Engineer: The target is an HTH merR-type domain-containing protein from Actinomycetota.

Target sequence: MEAGRYLFKVGNQLQKSGEPQGEVVMDYSKNVELLEPIDLSEHLDKVELYLGQVCQIAGISKMQLDYWTNKAQIPTKGKKQRIYDIDALETVMLIKQAKDKGLNLGAAIDAARRFREAGVKTPA

Starting minibinder: SKLLKMILVFILAIRQLKIKLRRAQAEEEPNELRIRQIQRKIIIYKKIAEVWVQDLGRRLRRRGHGHSHGEIMYLLRLINQ

Structure prediction before any mutation:
Amino acid sequence: MEAGRYLFKVGNQLQKSGEPQGEVVMDYSKNVELLEPIDLSEHLDKVELYLGQVCQIAGISKMQLDYWTNKAQIPTKGKKQRIYDIDALETVMLIKQAKDKGLNLGAAIDAARRFREAGVKTPA
Amino acid sequence: SKLLKMILVFILAIRQLKIKLRRAQAEEEPNELRIRQIQRKIIIYKKIAEVWVQDLGRRLRRRGHGHSHGEIMYLLRLINQ
Repeated sequence: MEAGRYLFKVGNQLQKSGEPQGEVVMDYSKNVELLEPIDLSEHLDKVELYLGQVCQIAGISKMQLDYWTNKAQIPTKGKKQRIYDIDALETVMLIKQAKDKGLNLGAAIDAARRFREAGVKTPA
Repeated sequence: SKLLKMILVFILAIRQLKIKLRRAQAEEEPNELRIRQIQRKIIIYKKIAEVWVQDLGRRLRRRGHGHSHGEIMYLLRLINQ
């Protein structure tokens, strides 16, 4: 069995129980029910994006990003340079989308907030 | 490397989001707002991963790995599958 090779290759085919062959493999209907999507939130919560990267992704200038961050009170970290997480980046990109559709900045910020909040609620 | 690890995490996250999207689209009463939000997350994650792959490429060239072009293109392909 090449189980040890696949463990080393990080191929994600084996757990630490150590026997991929046998009747356990053949009981897919019950084994599949035990599986859930891999929870990546621990890793995704550690995402750090710097000002230049956010500007590159969102297609806006550094001056625009600084202004929008302050105006929208977008949470950031860092003392000497701002650090954005995925949620902060999404907010910036939504503001940009709204601005491209003709909303002024205040309306764009409000629309971005409502869009993100509506992800857990039905629109009225 | 931590950078490569995060790129791979995002590739996996994108694939899970695509599955979630297909399931949301297949519901008897699809929620269009939820579908659009999932689609937007996929786009955002792709853009982040692409920026990091570019950064990885720059780091590998600095370390003298001149043949890294194929590895970088492979990662970009995985991100956009």

Analyst: All structures and effects on binding here are computed predictions, not measurements.

Engineer: Is a binder with Phe10 to Ala and Ile44 to Phe predicted to bind less well than the starting design, our baseline?

Analyst: Yes, much weaker binding is predicted, with no reliable pose. In the baseline, Phe10 on the first helix rests against the target's Leu44, Val47 and Ile86, while Ile44 on the second meets the target's Leu89, Glu90 and Met93. Alanine may leave a hollow and phenylalanine may crowd its site, but their effects cannot be separated.

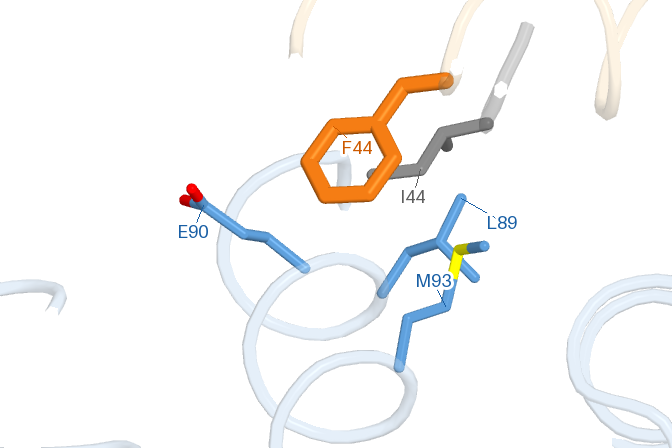
Ile44 to Phe near target Leu89, Glu90 and Met93, with the old side chain gray, the new one orange and target residues blue. Throughout, dashed lines are the polar contacts of just the one model drawn; the text follows the consensus of the predictions, so the two can differ.

Engineer: Which direction does predicted affinity move with Leu33 to Val and Tyr45 to Leu?

Analyst: Sharply downward, in the prediction. Both sit on the second helix, where Leu33 touches the target's Phe115 and Ala118, and Tyr45 its Ile86. The mutant has no convincing placement. The smaller side chains may fall short of those hydrophobic partners, though either could be responsible.

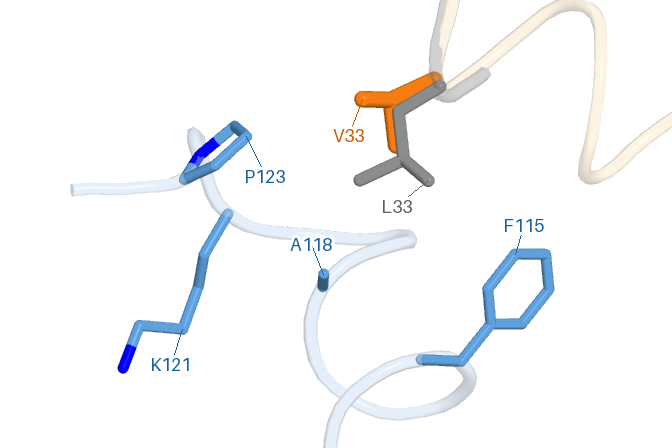
Leu33 to Val, laid onto the baseline pose, with target Phe115, Ala118, Lys121 and Pro123.

Engineer: Is Met6 to Leu with Val51 to Arg likely to strengthen binding?

Analyst: No, it is predicted to weaken it greatly. Met6 on the first helix lies against the target's His43, and Val51 on the second against its Gln53 and Ile57. No dependable complex emerges for the mutant. A long, charged arginine may suit that isoleucine poorly, but the leucine could also contribute.

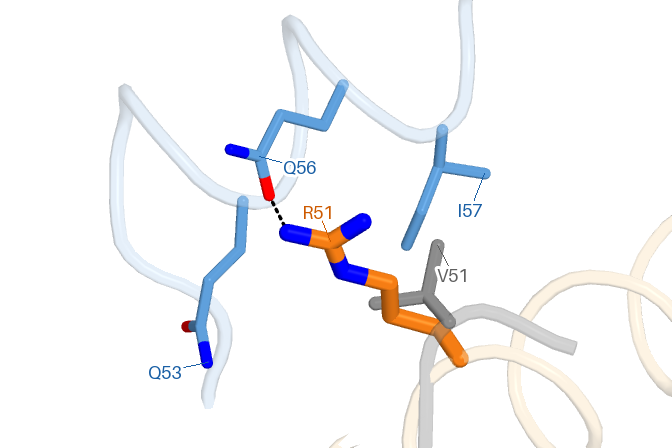
Val51 to Arg beside target Gln53, Gln56 and Ile57.

Engineer: Is weaker binding predicted for Tyr45 to Trp alone?

Analyst: Yes, weaker binding is predicted. The tyrosine leans on the target's Ile86, whereas the tryptophan mutant cannot be placed with confidence. Being aromatic is apparently not enough, and the double ring may be too bulky.

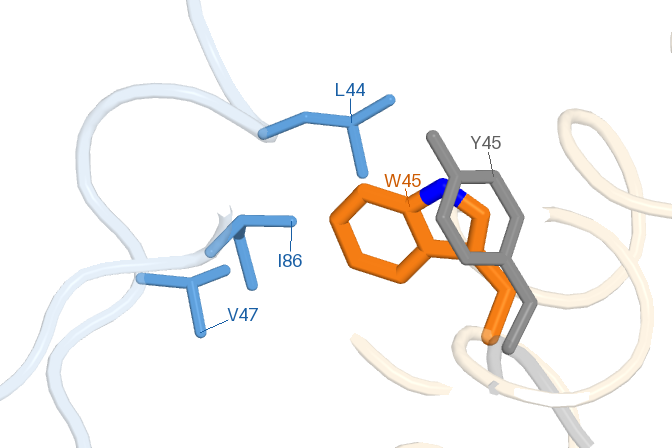
Tyr45 to Trp with target Leu44, Val47 and Ile86.

Engineer: Which way does computed affinity go with Ala13 to Arg?

Analyst: Predicted affinity falls steeply. This first-helix alanine only grazes the target's Leu40, and with arginine the pose becomes uncertain. A light contact need not mean spare room, particularly for a large, charged group beside a hydrophobic surface.

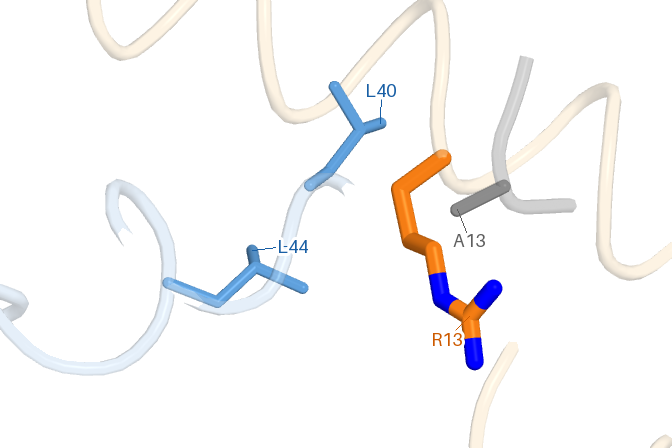
Ala13 to Arg near target Leu40 and Leu44.

Engineer: Is Val51 to His likely to help?

Analyst: No, modelled binding weakens. Valine fits against the target's Gln53 and Ile57, while histidine yields no trustworthy arrangement. Together with the arginine-containing mutant, this suggests a preference for something compact and nonpolar.

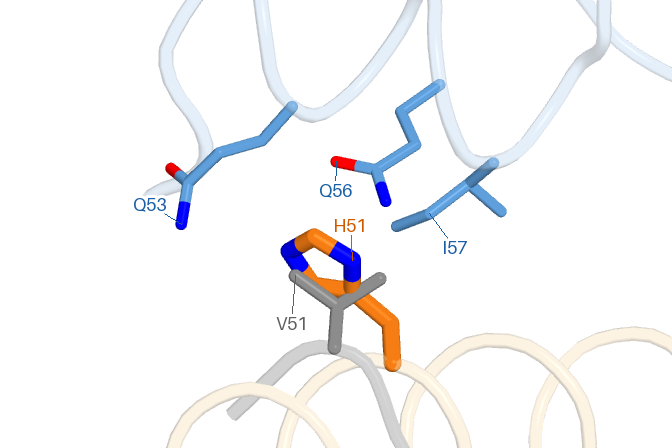
Val51 to His beside target Gln53, Gln56 and Ile57.

Engineer: Is the Gln54 to Met mutant expected to bind less well?

Analyst: No, comparable binding is expected. This second-helix glutamine hydrogen-bonds to the target's Gln56, and methionine finds no lasting partner. The binder's Ile44 also loses touch with the target's Leu89. The hydrogen bond seems dispensable, perhaps because water can replace it. The baseline stays.

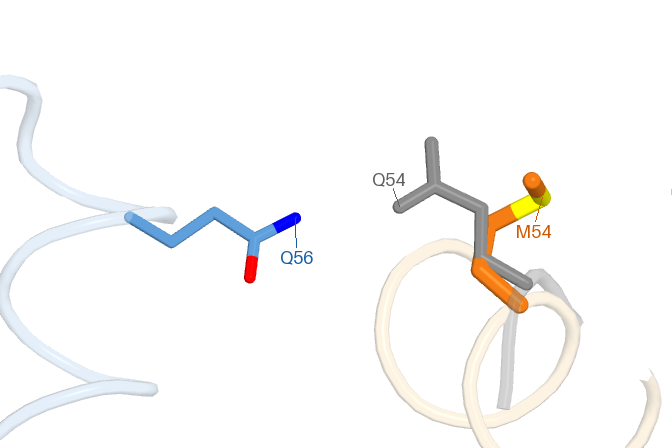
Gln54 to Met next to target Gln56.

Engineer: Where does modelled affinity move with Phe10 to Ile?

Analyst: Downward, by the prediction. The ring spans the target's Leu44, Val47 and Ile86, and isoleucine leaves the binder without a well-defined pose. As the earlier alanine also suggests, this patch may need the ring's reach as well as its hydrophobicity.

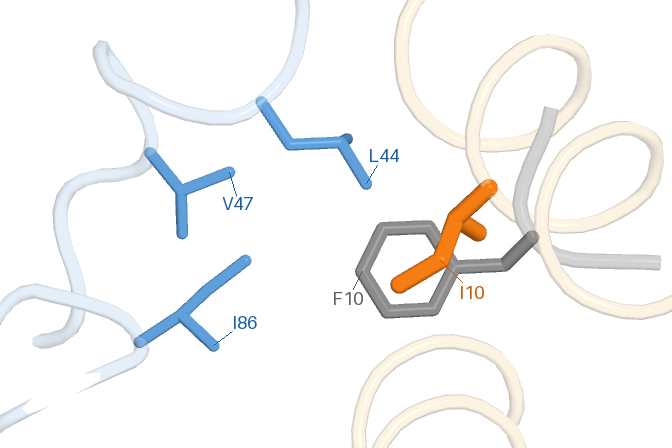
Phe10 to Ile among target Leu44, Val47 and Ile86.

Engineer: Is Arg36 to Ala with Trp52 to Tyr likely to strengthen binding?

Analyst: Yes, a large gain is predicted, and this mutant becomes the baseline. Both positions are on the second helix. Neither residue at 36 holds a steady contact. Tryptophan at 52 touches the target's loop residues Val47 and Leu49, while tyrosine keeps only Leu49.

Elsewhere, the binder's Val9 and Tyr45 now reach the target's Leu44, and its Met6 leaves the target's His43. The binder's Arg40 gives up packing and a backbone hydrogen bond with the target's Met93 for a hydrogen bond to Gln97. Less bulk may let the helices settle better, but neither substitution can take the credit alone.

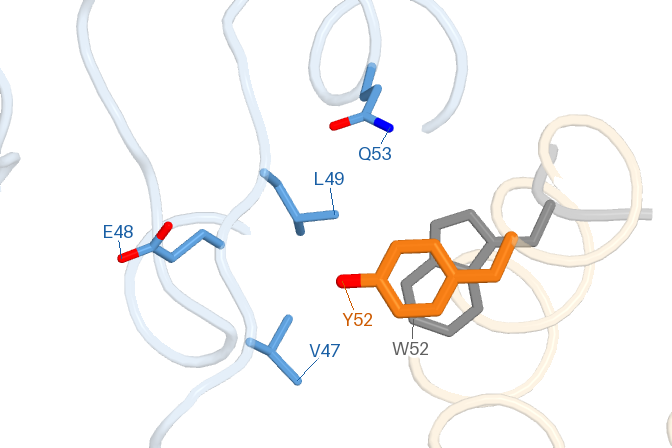
Trp52 to Tyr with target Val47, Glu48, Leu49 and Gln53.

Engineer: Is the Ile44 to Lys mutant predicted to bind less well than that new baseline?

Analyst: Yes, far weaker binding is expected. Isoleucine sits against the target's Glu90 and Met93, and lysine gives no credible pose. Although the glutamate offers an opposite charge, partly burying a lysine probably costs more than pairing would repay.

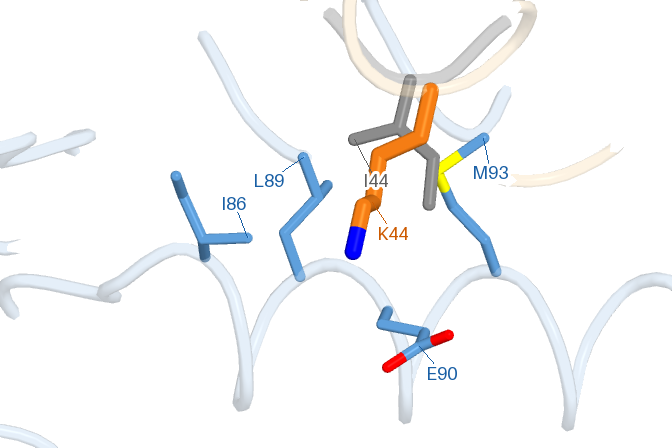
Ile44 to Lys facing target Ile86, Leu89, Glu90 and Met93.

Engineer: Which direction does predicted affinity take with Lys47 to Ile?

Analyst: A long way down, as computed. This second-helix lysine lies along the target's Ile57 and Met93, and the mutant's placement is unresolved. Lysine's flexible carbon chain may fit where a shorter, branched one cannot, even among hydrophobic neighbours.

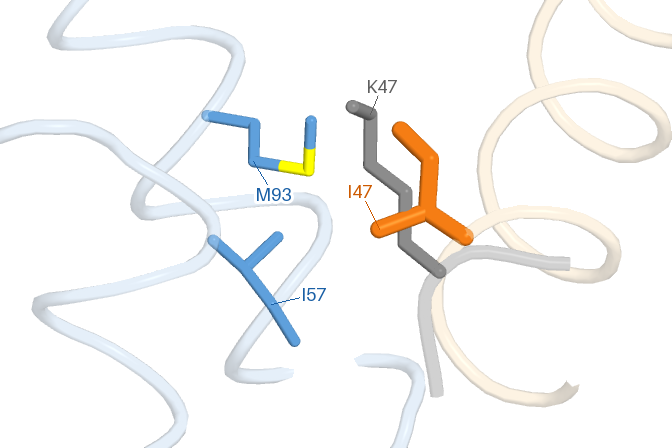
Lys47 to Ile near target Ile57 and Met93.

Engineer: Is Ile44 to Val likely to improve binding?

Analyst: Yes, the predicted improvement is large, and valine joins the baseline. It keeps the target's Glu90 and Met93 and regains Leu89. The binder's Ala36 now meets the target's Phe115, and its Gln37 hydrogen-bonds to the backbone of the target's Ala118, although its Lys47 loses Met93. Trimming one carbon may let the helix sit closer, which would fit the poor showing of the lysine and phenylalanine mutants.

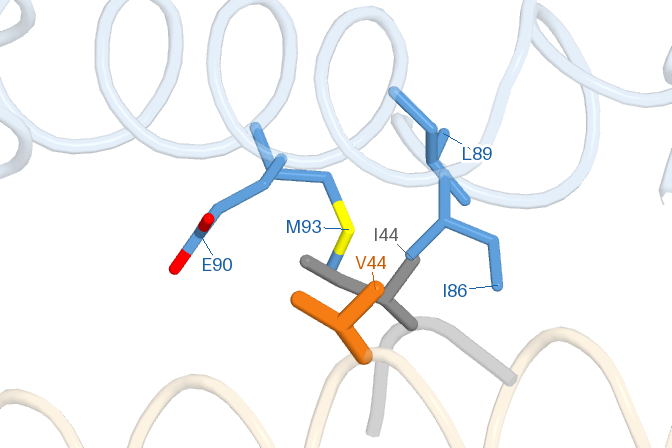
Ile44 to Val facing target Ile86, Leu89, Glu90 and Met93.

Engineer: Is weaker binding expected with Ser1 to Glu?

Analyst: Yes, a loss is predicted. Neither residue at the binder's N-terminus makes a persistent contact with the target, so the contacts do not explain it.

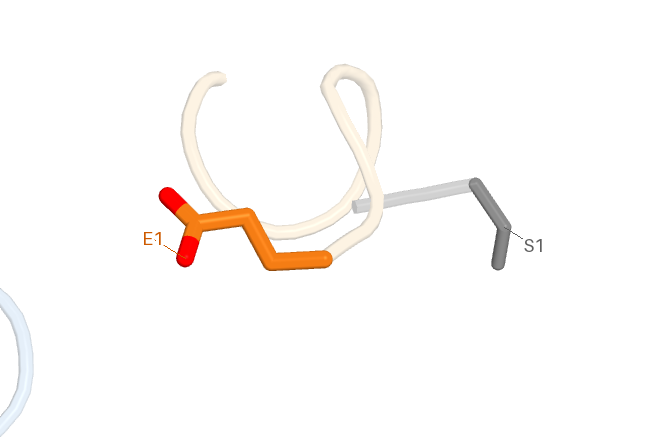
Ser1 to Glu, with the baseline binder laid onto the mutant's pose.

Engineer: Which way does computed affinity move with Arg40 to Pro?

Analyst: Strongly downward, in the prediction. This second-helix arginine lies against the target's Glu90, Leu94 and Phe115 and hydrogen-bonds to its Gln97. Proline keeps none of that. The binder shifts, its Leu33 losing the target's Phe115 and Ala118 and its Ala36 losing Phe115. New contacts from its Gln37 and Lys47 to the target's Gly119 and Met93, respectively, do not appear to compensate. Proline lacks a backbone amide hydrogen, so it may also distort the helix.

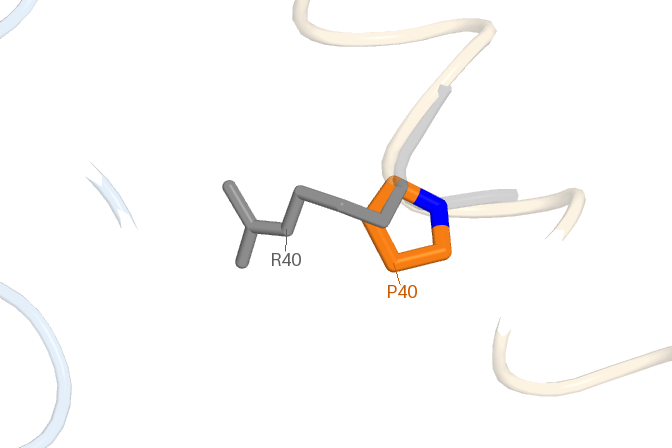
Arg40 to Pro, with the baseline binder superimposed on the mutant's pose.

Engineer: Is Arg40 to Met likely to strengthen binding?

Analyst: Yes, stronger binding is predicted, and methionine is carried forward. The pose shifts, and the side chain keeps the target's Glu90, Leu94 and Phe115, adds Met93, and rests against Gln97 instead of hydrogen-bonding to it. This largely hydrophobic site seems to favor a long, flexible chain without the charge.

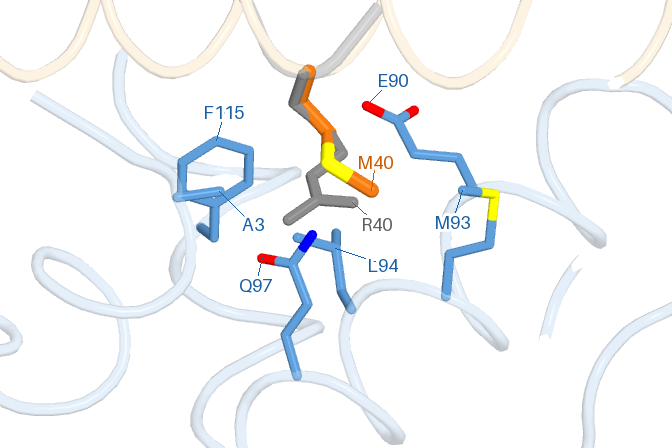
Arg40 to Met, overlaid in the mutant's pose, with target Ala3, Glu90, Met93, Leu94, Gln97 and Phe115.

Engineer: Is the Tyr45 to Phe mutant predicted to bind less well?

Analyst: No, similar binding is expected, so the baseline keeps tyrosine. Both rings touch the target's Leu44 and Ile86, though the pose moves and the binder's Leu8 picks up the target's Leu7. The ring appears to matter more than its hydroxyl.

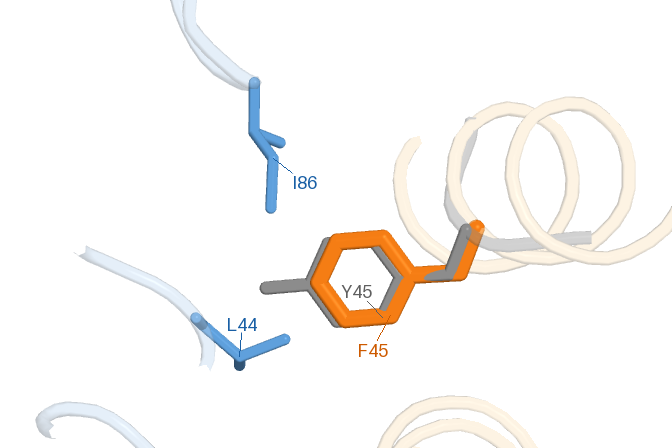
Tyr45 to Phe, overlaid in the mutant's pose, with target Leu44 and Ile86.

Engineer: Where does modelled affinity go with Ala36 to Asn?

Analyst: Predicted affinity stays about where it is, and alanine remains. Either residue touches the target's Phe115. As the pose shifts, the binder's Met40 loses the target's Gln97, and its Lys41 approaches the like-charged target Arg116, with no clear net cost. Position 36 seems to tolerate a modest polar side chain.

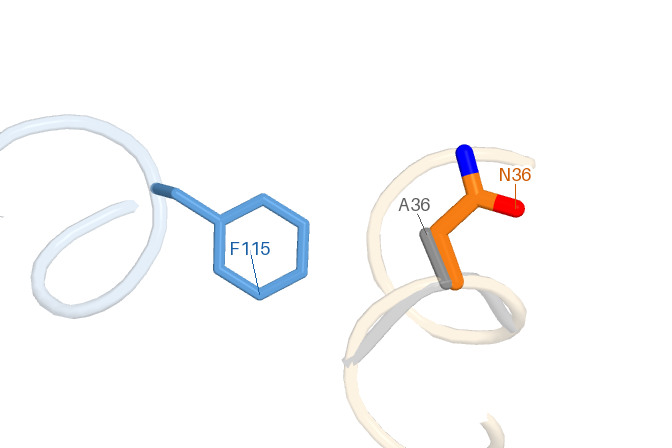
Ala36 to Asn, overlaid in the mutant's pose, with target Phe115.

Engineer: Which design comes out best overall?

Analyst: The one carrying Arg36 to Ala, Arg40 to Met, Ile44 to Val and Trp52 to Tyr. It is predicted to bind far better than the start, with a confidently modelled interface.

Final sequence: SKLLKMILVFILAIRQLKIKLRRAQAEEEPNELRIAQIQMKIIVYKKIAEVYVQDLGRRLRRRGHGHSHGEIMYLLRLINQ

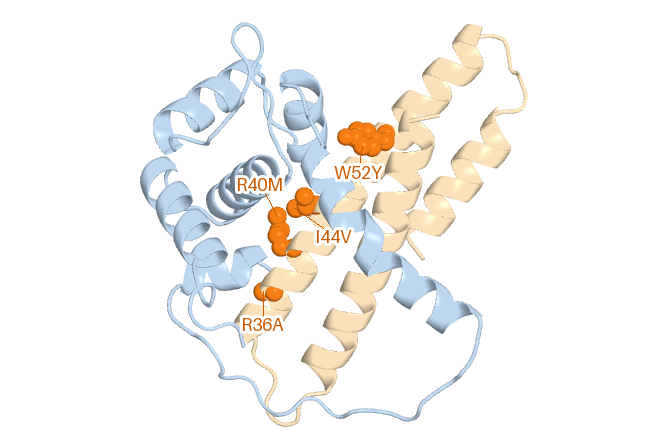
The final complex, with the target pale blue, the binder pale orange and side chains that differ from the start as orange spheres.

Engineer: What does this target want from a binder?

Analyst: The predictions favor a mostly hydrophobic face with carefully sized side chains. On the binder's second helix, that means flexible methionine at 40 against the target's Met93, Leu94 and Phe115, and compact valine at 44 against its Leu89, Glu90 and Met93. They also favor keeping the binder's Lys47 and Val51 beside the target's Ile57.

Around the target's Leu44 and Ile86, they favor single aromatic rings: phenylalanine at binder position 10, and tyrosine or phenylalanine at 45. The binder's Ala36 and Tyr52 are supported as a pair, though 36 also accepts asparagine, and its Gln54 can give way to methionine.

They argue against proline at binder position 40, arginine at 13, lysine at 44, isoleucine at 10 or 47, tryptophan at 45, histidine at 51 and, for unclear reasons, glutamate at 1.